# Minibinder swaps against a Sphingobium peptidase-family protein

The binder covered an arginine-rich surface of the target, centred on a loop carrying an isoleucine and a proline, with a short helix to one side and strands to the other. The target was the Peptidase S24/S26A/S26B/S26C domain-containing protein of Sphingobium quisquiliarum, possibly a single domain of it, and the binder was a 70-residue miniprotein. Structures and effects alike came from computer prediction, with nothing measured in the lab.

Target sequence: MLPHPRERLIPVYAASLLFPEEDGVSLANELEVWEGDLSRPAAYMAAPFGRNDADRYFAIYIPGEAMEPRFKAGERVILDRIKPASIQTDVLVQLRDDTGRSLWTIGKLSARDRNLISLTQYRDKVTASIHRSKIRHIFPIIGMIDDDR

Starting binder: MSEYRRKFSPELLAALVENNWDLLIELSEETGKPFKEVVKEHMKNAGVGYDEKTLDKAIEKVEKLKEEEQ

Predicted starting complex, target first:
Amino acid sequence: MLPHPRERLIPVYAASLLFPEEDGVSLANELEVWEGDLSRPAAYMAAPFGRNDADRYFAIYIPGEAMEPRFKAGERVILDRIKPASIQTDVLVQLRDDTGRSLWTIGKLSARDRNLISLTQYRDKVTASIHRSKIRHIFPIIGMIDDDR
Amino acid sequence: MSEYRRKFSPELLAALVENNWDLLIELSEETGKPFKEVVKEHMKNAGVGYDEKTLDKAIEKVEKLKEEEQ
């Protein structure tokens, strides 16, 4: 008997809420920052677009309330490893950390120029600017996962 | 290293390079690093594994596409 076909899995990452430290990120008005690691999944889930594109995507659990009502804490959102982020879209920003710690923040990419991006977190309408030298990567959020799935 | 590394197919590697071409060229020019090294750093930050020869072919394919656009 051949084994049952296995769905292609994508990783789901979790993060812990962290207050800003001397990592060079300006987080005026309490922009939330998290510590997480994209190499250490907390869980796996079925690829949302089938097996062919599973490697392209990953998910996170939204760890806090700063993006409400757009994203609720604990919801899974899908990130795209390929697509570049666009202005006025929601993004996950991976921040540089000289000690190798993986620091994240999330927000609407509300502005961008050669030196800075601006992120807006919805609940408290916090906007903060981040210098491009402090950014490791920006992942666009392309969808949400329904809890009853 | 004990973690799994997911390797992109040739098609996904080409898509990654193509979608990010202008950014990667600019970064290569600003830093003085070879273009391929900038691509590798981008892929590491995106959590993407690759086969070296497959990446070479993907870069070559996209380079030809970008030349045709000019």

Each trial made one or more swaps in the incumbent, the best design so far, and was compared with it. Swapped positions always belong to the binder.

## 1. Position 48

The swap of V to A at position 48, in the loop after helix 2, was predicted to be helpful and gave a new incumbent. V48 had rested against target R81, whereas A48 had no lasting contact, and binder F8 also lost touch with target R56. Lost contacts hardly explain a gain, though the smaller residue may have eased crowding near R81.

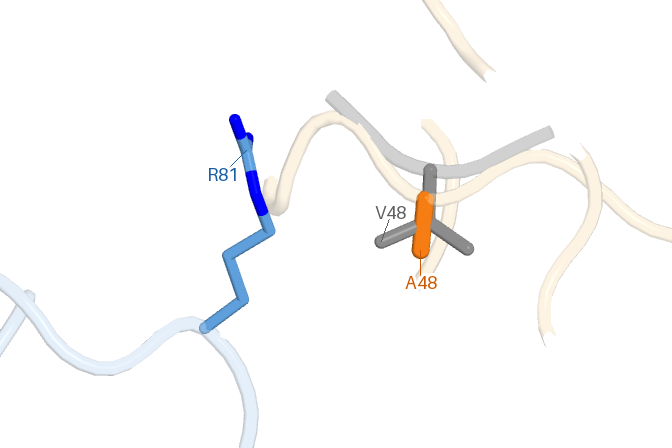
V to A at position 48 beside target R81, with the old side chain gray, the new one orange and target residues blue. Here and below, any dashes link polar atoms that lie close in one sampled model; the discussion ignores those that don't recur across predictions.

## 2. Positions 1 and 46

With M to L at position 1 and A to M at position 46, predicted binding was greatly reduced. The N-terminal residue lost a faint contact with target S39. In helix 2, M46 reached target H137 and F139 but gave up the backbone hydrogen bond from A46 to target R81. Binder N45 and E30 also lost polar contacts, suggesting that the longer side chain unsettled its surroundings. The incumbent stayed.

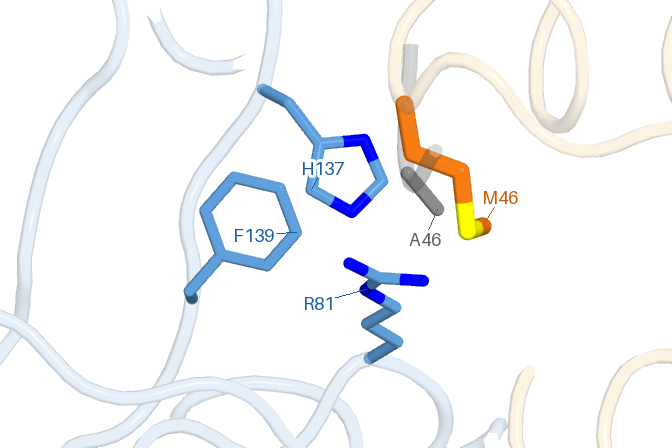
A to M at position 46, with target R81, H137 and F139.

## 3. Positions 6 and 19

Swapping R to P at position 6 and N to Q at position 19 was expected to enhance affinity, and both were carried forward. In the N-terminal loop, R6 had formed a salt bridge with target D55 and a hydrogen bond to the target L9 backbone. P6 instead lay against target D55 and R81, while binder E3 and Y4 gained contacts with target S39. Q19, in helix 1, still touched target I82. Proline may have stiffened the loop in a useful shape, but neither swap was tested alone.

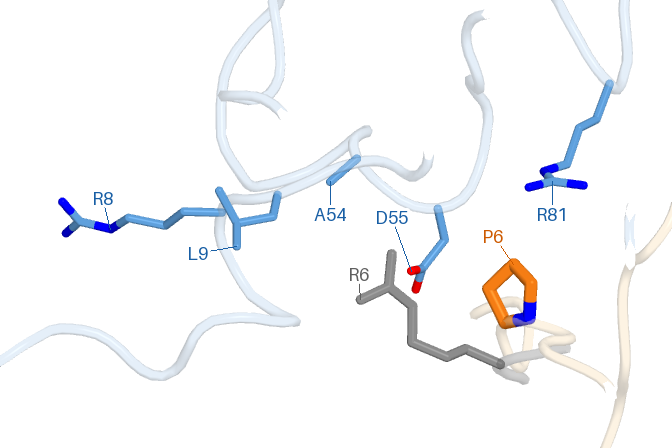
R to P at position 6, with target R8, L9, D55 and R81.

## 4. Positions 1, 14 and 15

M to S at position 1, A to V at position 14 and A to E at position 15 produced a better predicted binder, which became the incumbent. Neither the N-terminal residue nor position 14, in helix 1, held the target before or after. E15 kept the alanine's contact with target I82 and added a salt bridge to target R56. An acid suits this basic surface, making E15 the likeliest contributor of the three.

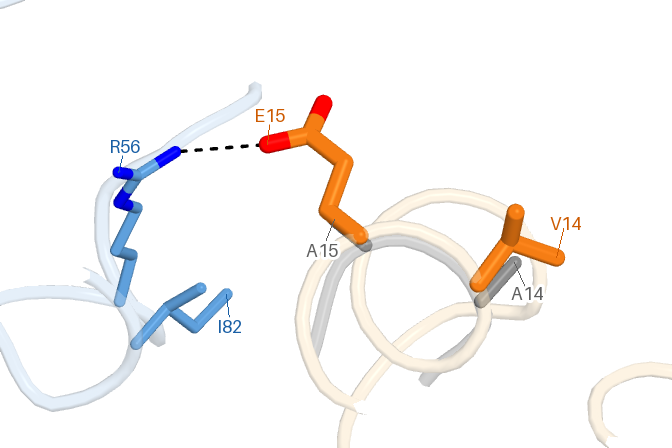
A to E at position 15 and A to V at position 14, with target R56 and I82.

## 5. Position 30

Predicted binding was essentially unchanged by E to Y at position 30, in helix 1. The salt bridge to target R132 gave way to a tyrosine lying against that arginine. Either the contacts were of similar worth or this site mattered little. The incumbent kept E30.

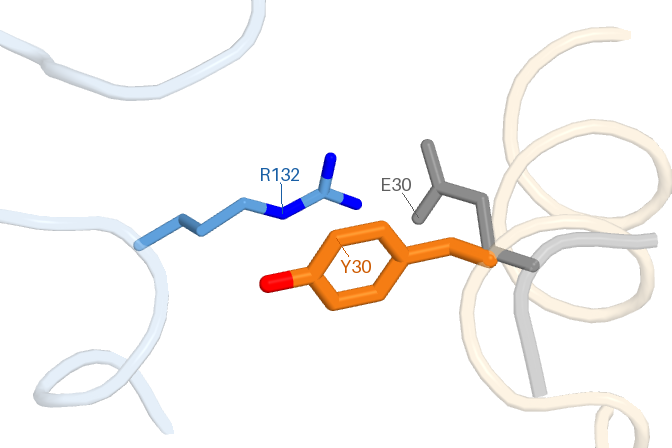
E to Y at position 30, with target R132.

## 6. Positions 4, 26 and 47

Y to L at position 4, E to H at position 26 and G to E at position 47 were together predicted to impair binding, and were dropped. In the N-terminal loop, L4 leaned on target S39, which Y4 had only grazed. In helix 1, H26 lost the glutamate's faint contacts with target R114 and R132. Just past helix 2, E47 kept its backbone hydrogen bond to target R81 and added a salt bridge to target R136, but binder A46 lost its own bond to R81. Replacing the flexible glycine may have strained this turn.

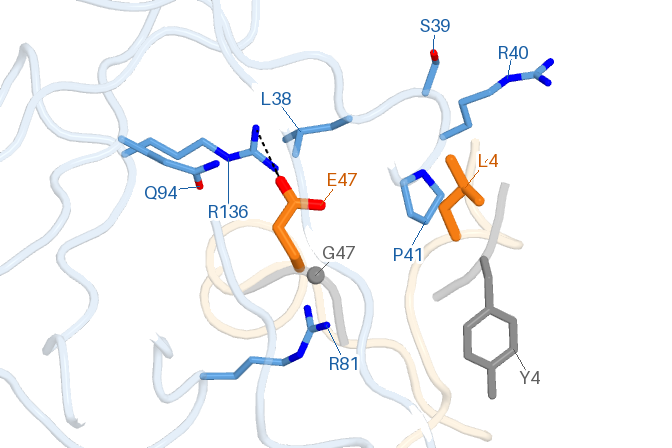
Y to L at position 4 and G to E at position 47, with target S39, R81 and R136.

## 7. Positions 3, 8 and 19

A much poorer predicted binder came from E to D at position 3, F to Y at position 8 and Q to F at position 19. The shorter D3 no longer reached target S39, while F19 kept the contacts with target I82 and P84. In the N-terminal loop, F8 had nestled among target D55, R56, R81 and I82. Y8 hydrogen-bonded to the D55 backbone but left both arginines, so its hydroxyl may have repositioned the ring. Nothing was kept.

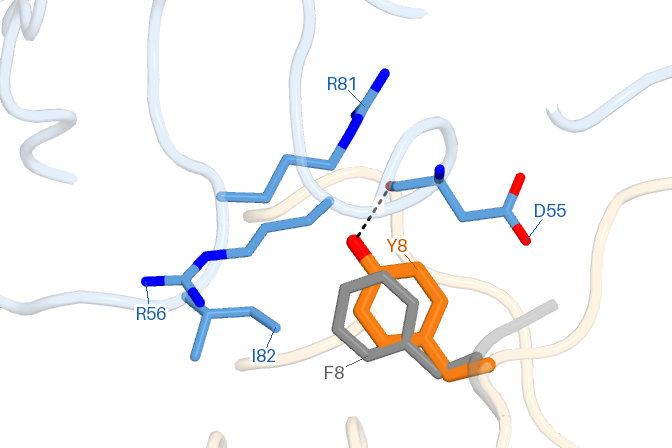
F to Y at position 8, with target D55, R56, R81 and I82.

## 8. Positions 12 and 46

L to A at position 12 with A to K at position 46 was predicted to be very harmful, and was discarded. The variant could not be placed reliably on the target. Alanine plausibly left a gap where L12, in helix 1, had met target R56 and I82, while lysine brought bulk and positive charge close to target R81.

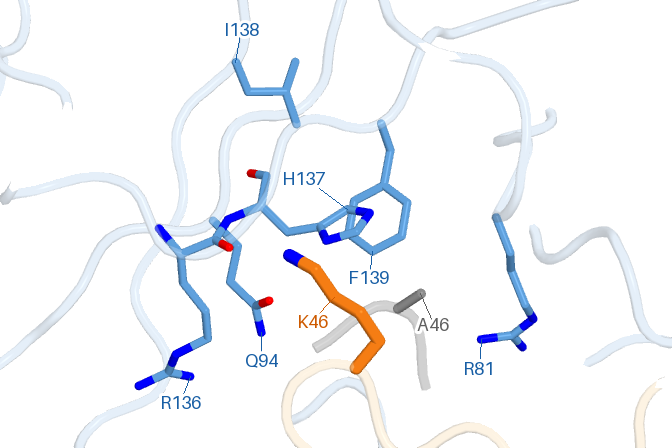
A to K at position 46, overlaid on the earlier design's pose, with target R81, R136, H137 and F139.

## 9. Positions 15, 19 and 30

Three helix 1 swaps, E to R at position 15, Q to D at position 19 and E to H at position 30, were expected to reduce affinity sharply. The binder adopted a different pose, with R15 near target Y61 and G74, D19 paired with target R149, and H30 out of contact. The original salt bridges to target R56 and R132 were gone. Repulsion between R15 and target R56 may have disfavored the old pose. The incumbent stood.

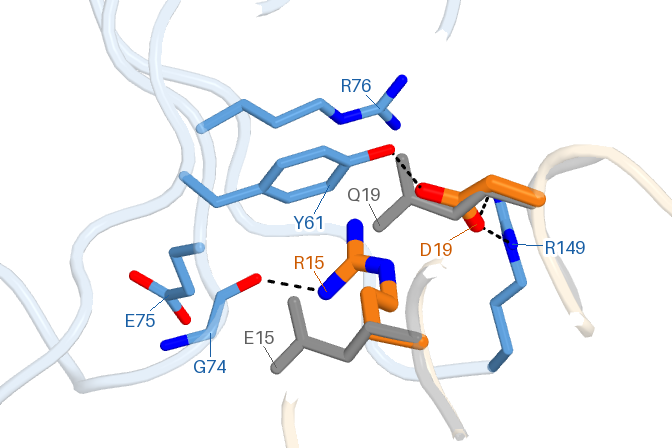
E to R at position 15 and Q to D at position 19, with the old binder overlaid on the new pose near target Y61, G74, R76 and R149.

## 10. Positions 12 and 46

Predicted binding was reduced by L to N at position 12 and A to Q at position 46, so neither was retained. N12 hydrogen-bonded to target D55 and still touched I82, but left R56. Q46 preserved the backbone bond to target R81 and reached H137 and F139. Binder P6, F8 and N45 each lost contact with part of the site, and the new polar contacts apparently did not make up for the looser fit.

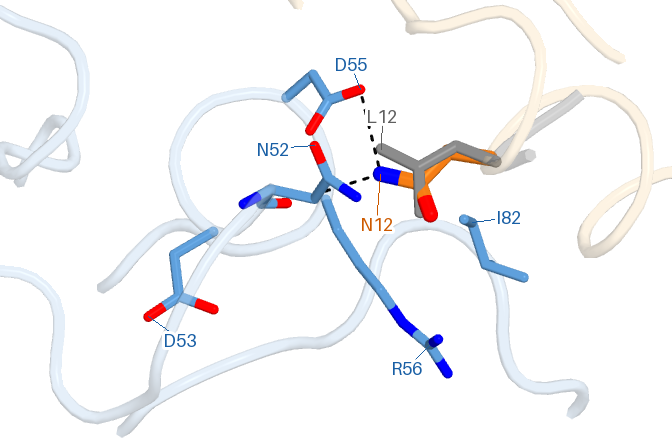
L to N at position 12, with target D55, R56 and I82.

## 11. Positions 16, 19 and 45

The combination of L to Y at position 16, Q to D at position 19 and N to K at position 45 was predicted to be harmful and was set aside. In helix 1, Y16 and D19 both still met target I82, although D19 lost P84. In helix 2, K45 stayed against target R136 and H137 but approached R96, a like-charge pairing that may have contributed.

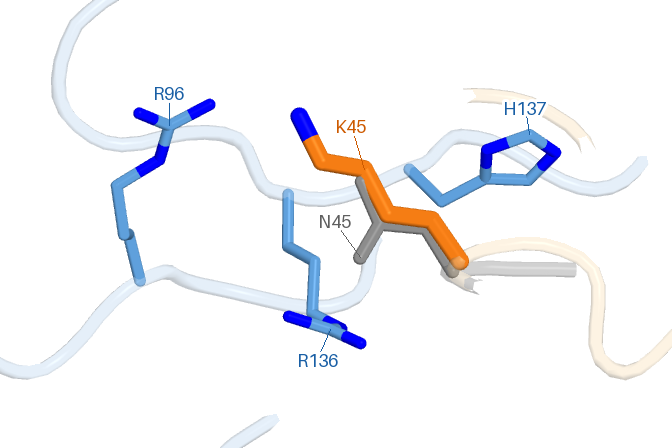
N to K at position 45, with target R96, R136 and H137.

## 12. Positions 12 and 45

L to M at position 12 and N to Q at position 45 were predicted to impair binding severely, leaving the incumbent in place. M12 kept target R56 and I82 and added D53, while Q45 kept target R136 and H137. These contacts did not explain the drop, though both replacements were longer and more flexible.

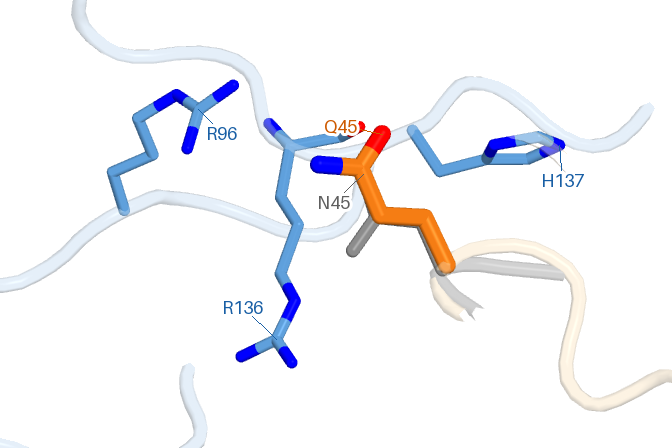
N to Q at position 45, with target R96, R136 and H137.

## 13. Positions 6 and 46

Swapping P to T at position 6 and A to P at position 46 made a far poorer predicted binder, which was rejected. No dependable binding mode emerged. Threonine removed the rigid ring that had lain against target D55 and R81, and proline may have distorted the end of helix 2, where the backbone had bonded to R81.

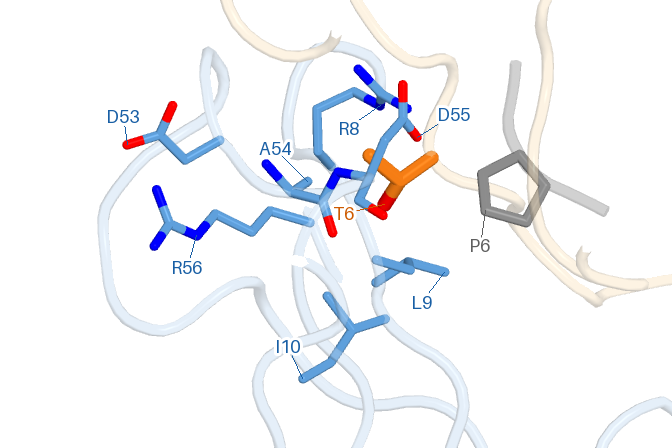
P to T at position 6, overlaid on the earlier design's pose, with target R8, L9, D55 and R56.

## 14. Position 23

L to Y at position 23, in helix 1, was predicted to be harmless. Neither side chain made lasting contact with the target, which probably explained the indifference. L23 remained in the incumbent.

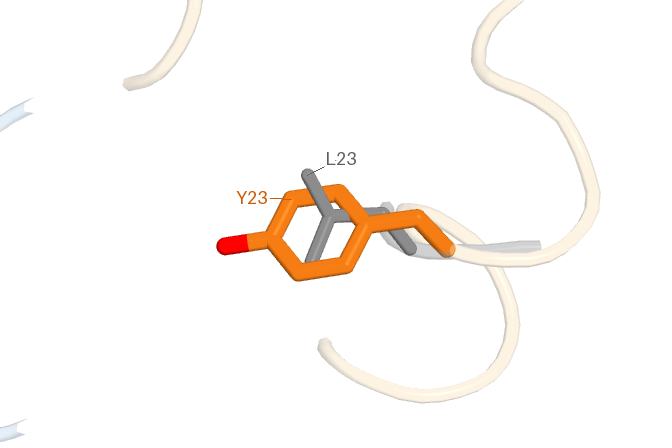
L to Y at position 23, with no target residue near enough to draw.

## 15. Positions 12, 26 and 45

A large loss of affinity was expected from L to I at position 12, E to K at position 26 and N to M at position 45. The complex was too uncertain to show contacts. Isoleucine changed the shape facing target I82, lysine put positive charge near target R114 and R132, and methionine lengthened the side chain beside target R136 and H137. Any could have contributed, and none was kept.

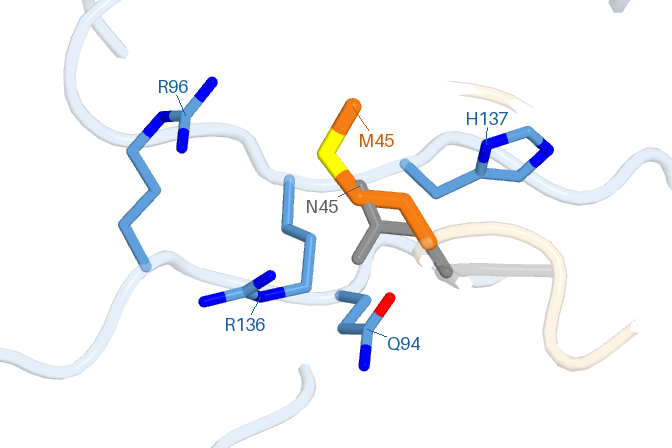
N to M at position 45, with target Q94, R96, R136 and H137.

## 16. Positions 3, 19 and 30

E to T at position 3, Q to D at position 19 and E to D at position 30 left predicted binding about the same. T3 still met target S39, D19 only brushed target I82 and P84, and D30 moved its salt bridge from target R132 to R114. These positions appeared tolerant, and the incumbent was retained.

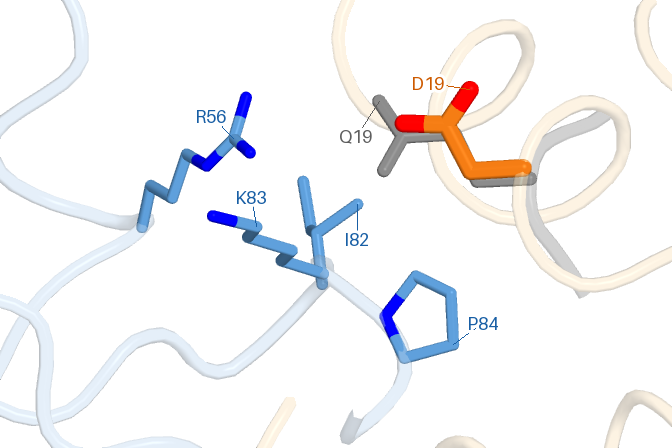
Q to D at position 19, with target R56, I82, K83 and P84.

## 17. Positions 3, 30 and 46

Predicted binding fell steeply with E to A at position 3, E to D at position 30 and A to D at position 46, and the set was dropped. A3 left target S39, while D30 paired with both target R114 and R132. D46 hydrogen-bonded to target H137, but the backbone bonds from positions 46 and 47 to target R81 disappeared, as did the contact between binder L12 and target I82. Since D30 had been tolerated in trial 16, D46 was the stronger suspect.

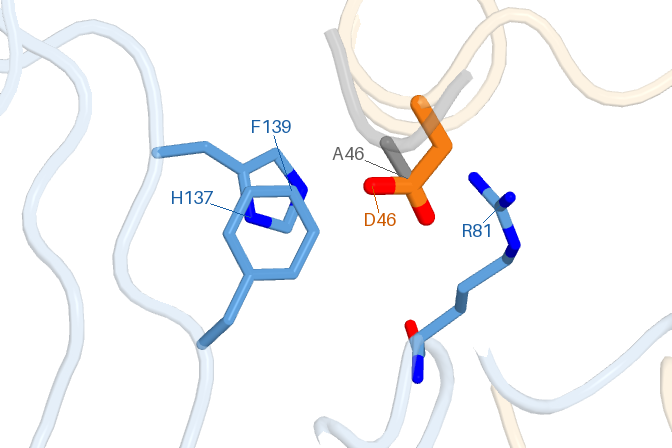
A to D at position 46, with target R81, H137 and F139.

## 18. Positions 4, 42 and 46

Y to L at position 4, H to S at position 42 and A to Y at position 46 were predicted to be highly harmful, so the incumbent held. The variant had no trustworthy placement. Y4 had touched the target only lightly, but in helix 2 serine removed the ring that met target H137, and tyrosine probably crowded the backbone's approach to target R81.

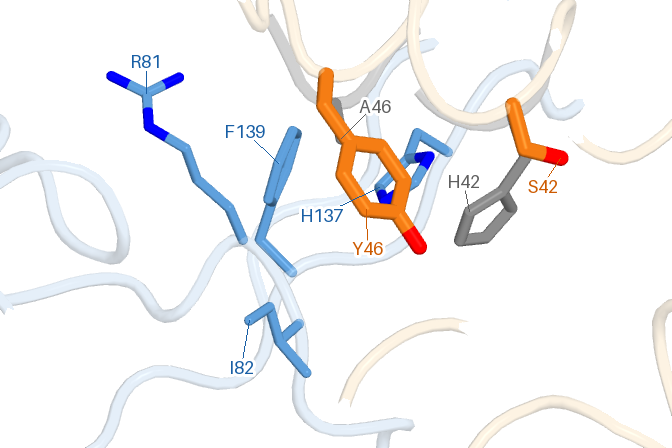
A to Y at position 46 and H to S at position 42, overlaid on the earlier design's pose, with target R81, I82, H137 and F139.

## 19. Positions 19 and 45

Q to Y at position 19 and N to I at position 45 were expected to reduce affinity greatly, and were not adopted. Y19 kept target I82 and P84 and added K83, while I45 stayed against target R136 and H137. Binder F8 lost target R56, but that had also happened in trial 1, so the contacts offered little explanation.

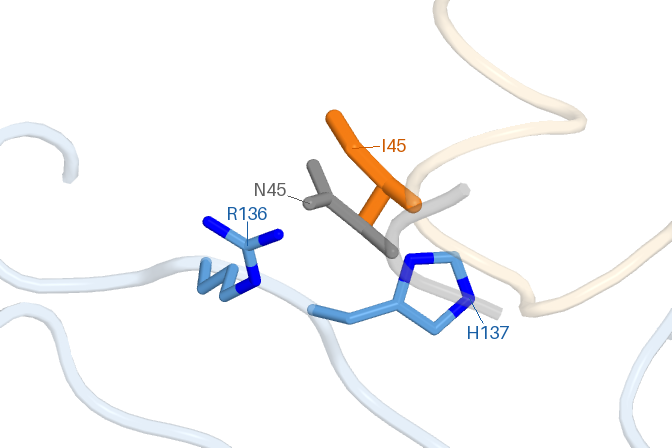
N to I at position 45, with target R136 and H137.

## The best design

The design from trial 4 was best overall, a far better predicted binder than the start, with a confidently modelled interface. It carried S1, P6, V14, E15, Q19 and A48.

Final binder: SSEYRPKFSPELLVELVEQNWDLLIELSEETGKPFKEVVKEHMKNAGAGYDEKTLDKAIEKVEKLKEEEQ

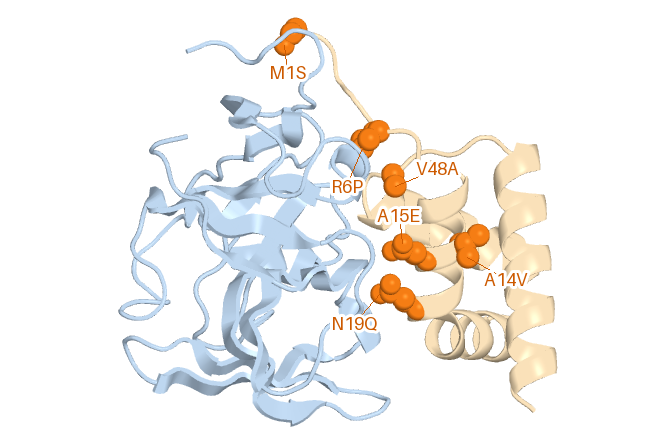
The final complex, with the target pale blue, the binder pale orange and side chains that differ from the start as orange spheres.

## What the target wanted

The predictions favored a largely nonpolar cluster around target I82, formed by binder F8, L12 and L16, with P6 against target D55 and R81. Beside it, they favored an acid at position 15 for target R56, and retained N20, which hydrogen-bonded to the I82 backbone.

Around the end of helix 2, they favored small residues, with A46 and G47 offering their backbone to target R81 and alanine preferred over valine at position 48. Binder H42 and N45 covered target H137, with N45 also meeting R136. Positions 3, 19, 23 and 30 accepted some substitutions with little predicted effect.

Every variant that replaced L12, N45 or A46 was a poorer predicted binder, although each also carried other swaps. The predictions therefore argued for conserving these residues, avoiding new positive charge near the target's arginines, and distrusting extra side-chain contacts gained at the expense of the backbone bonds to target R81.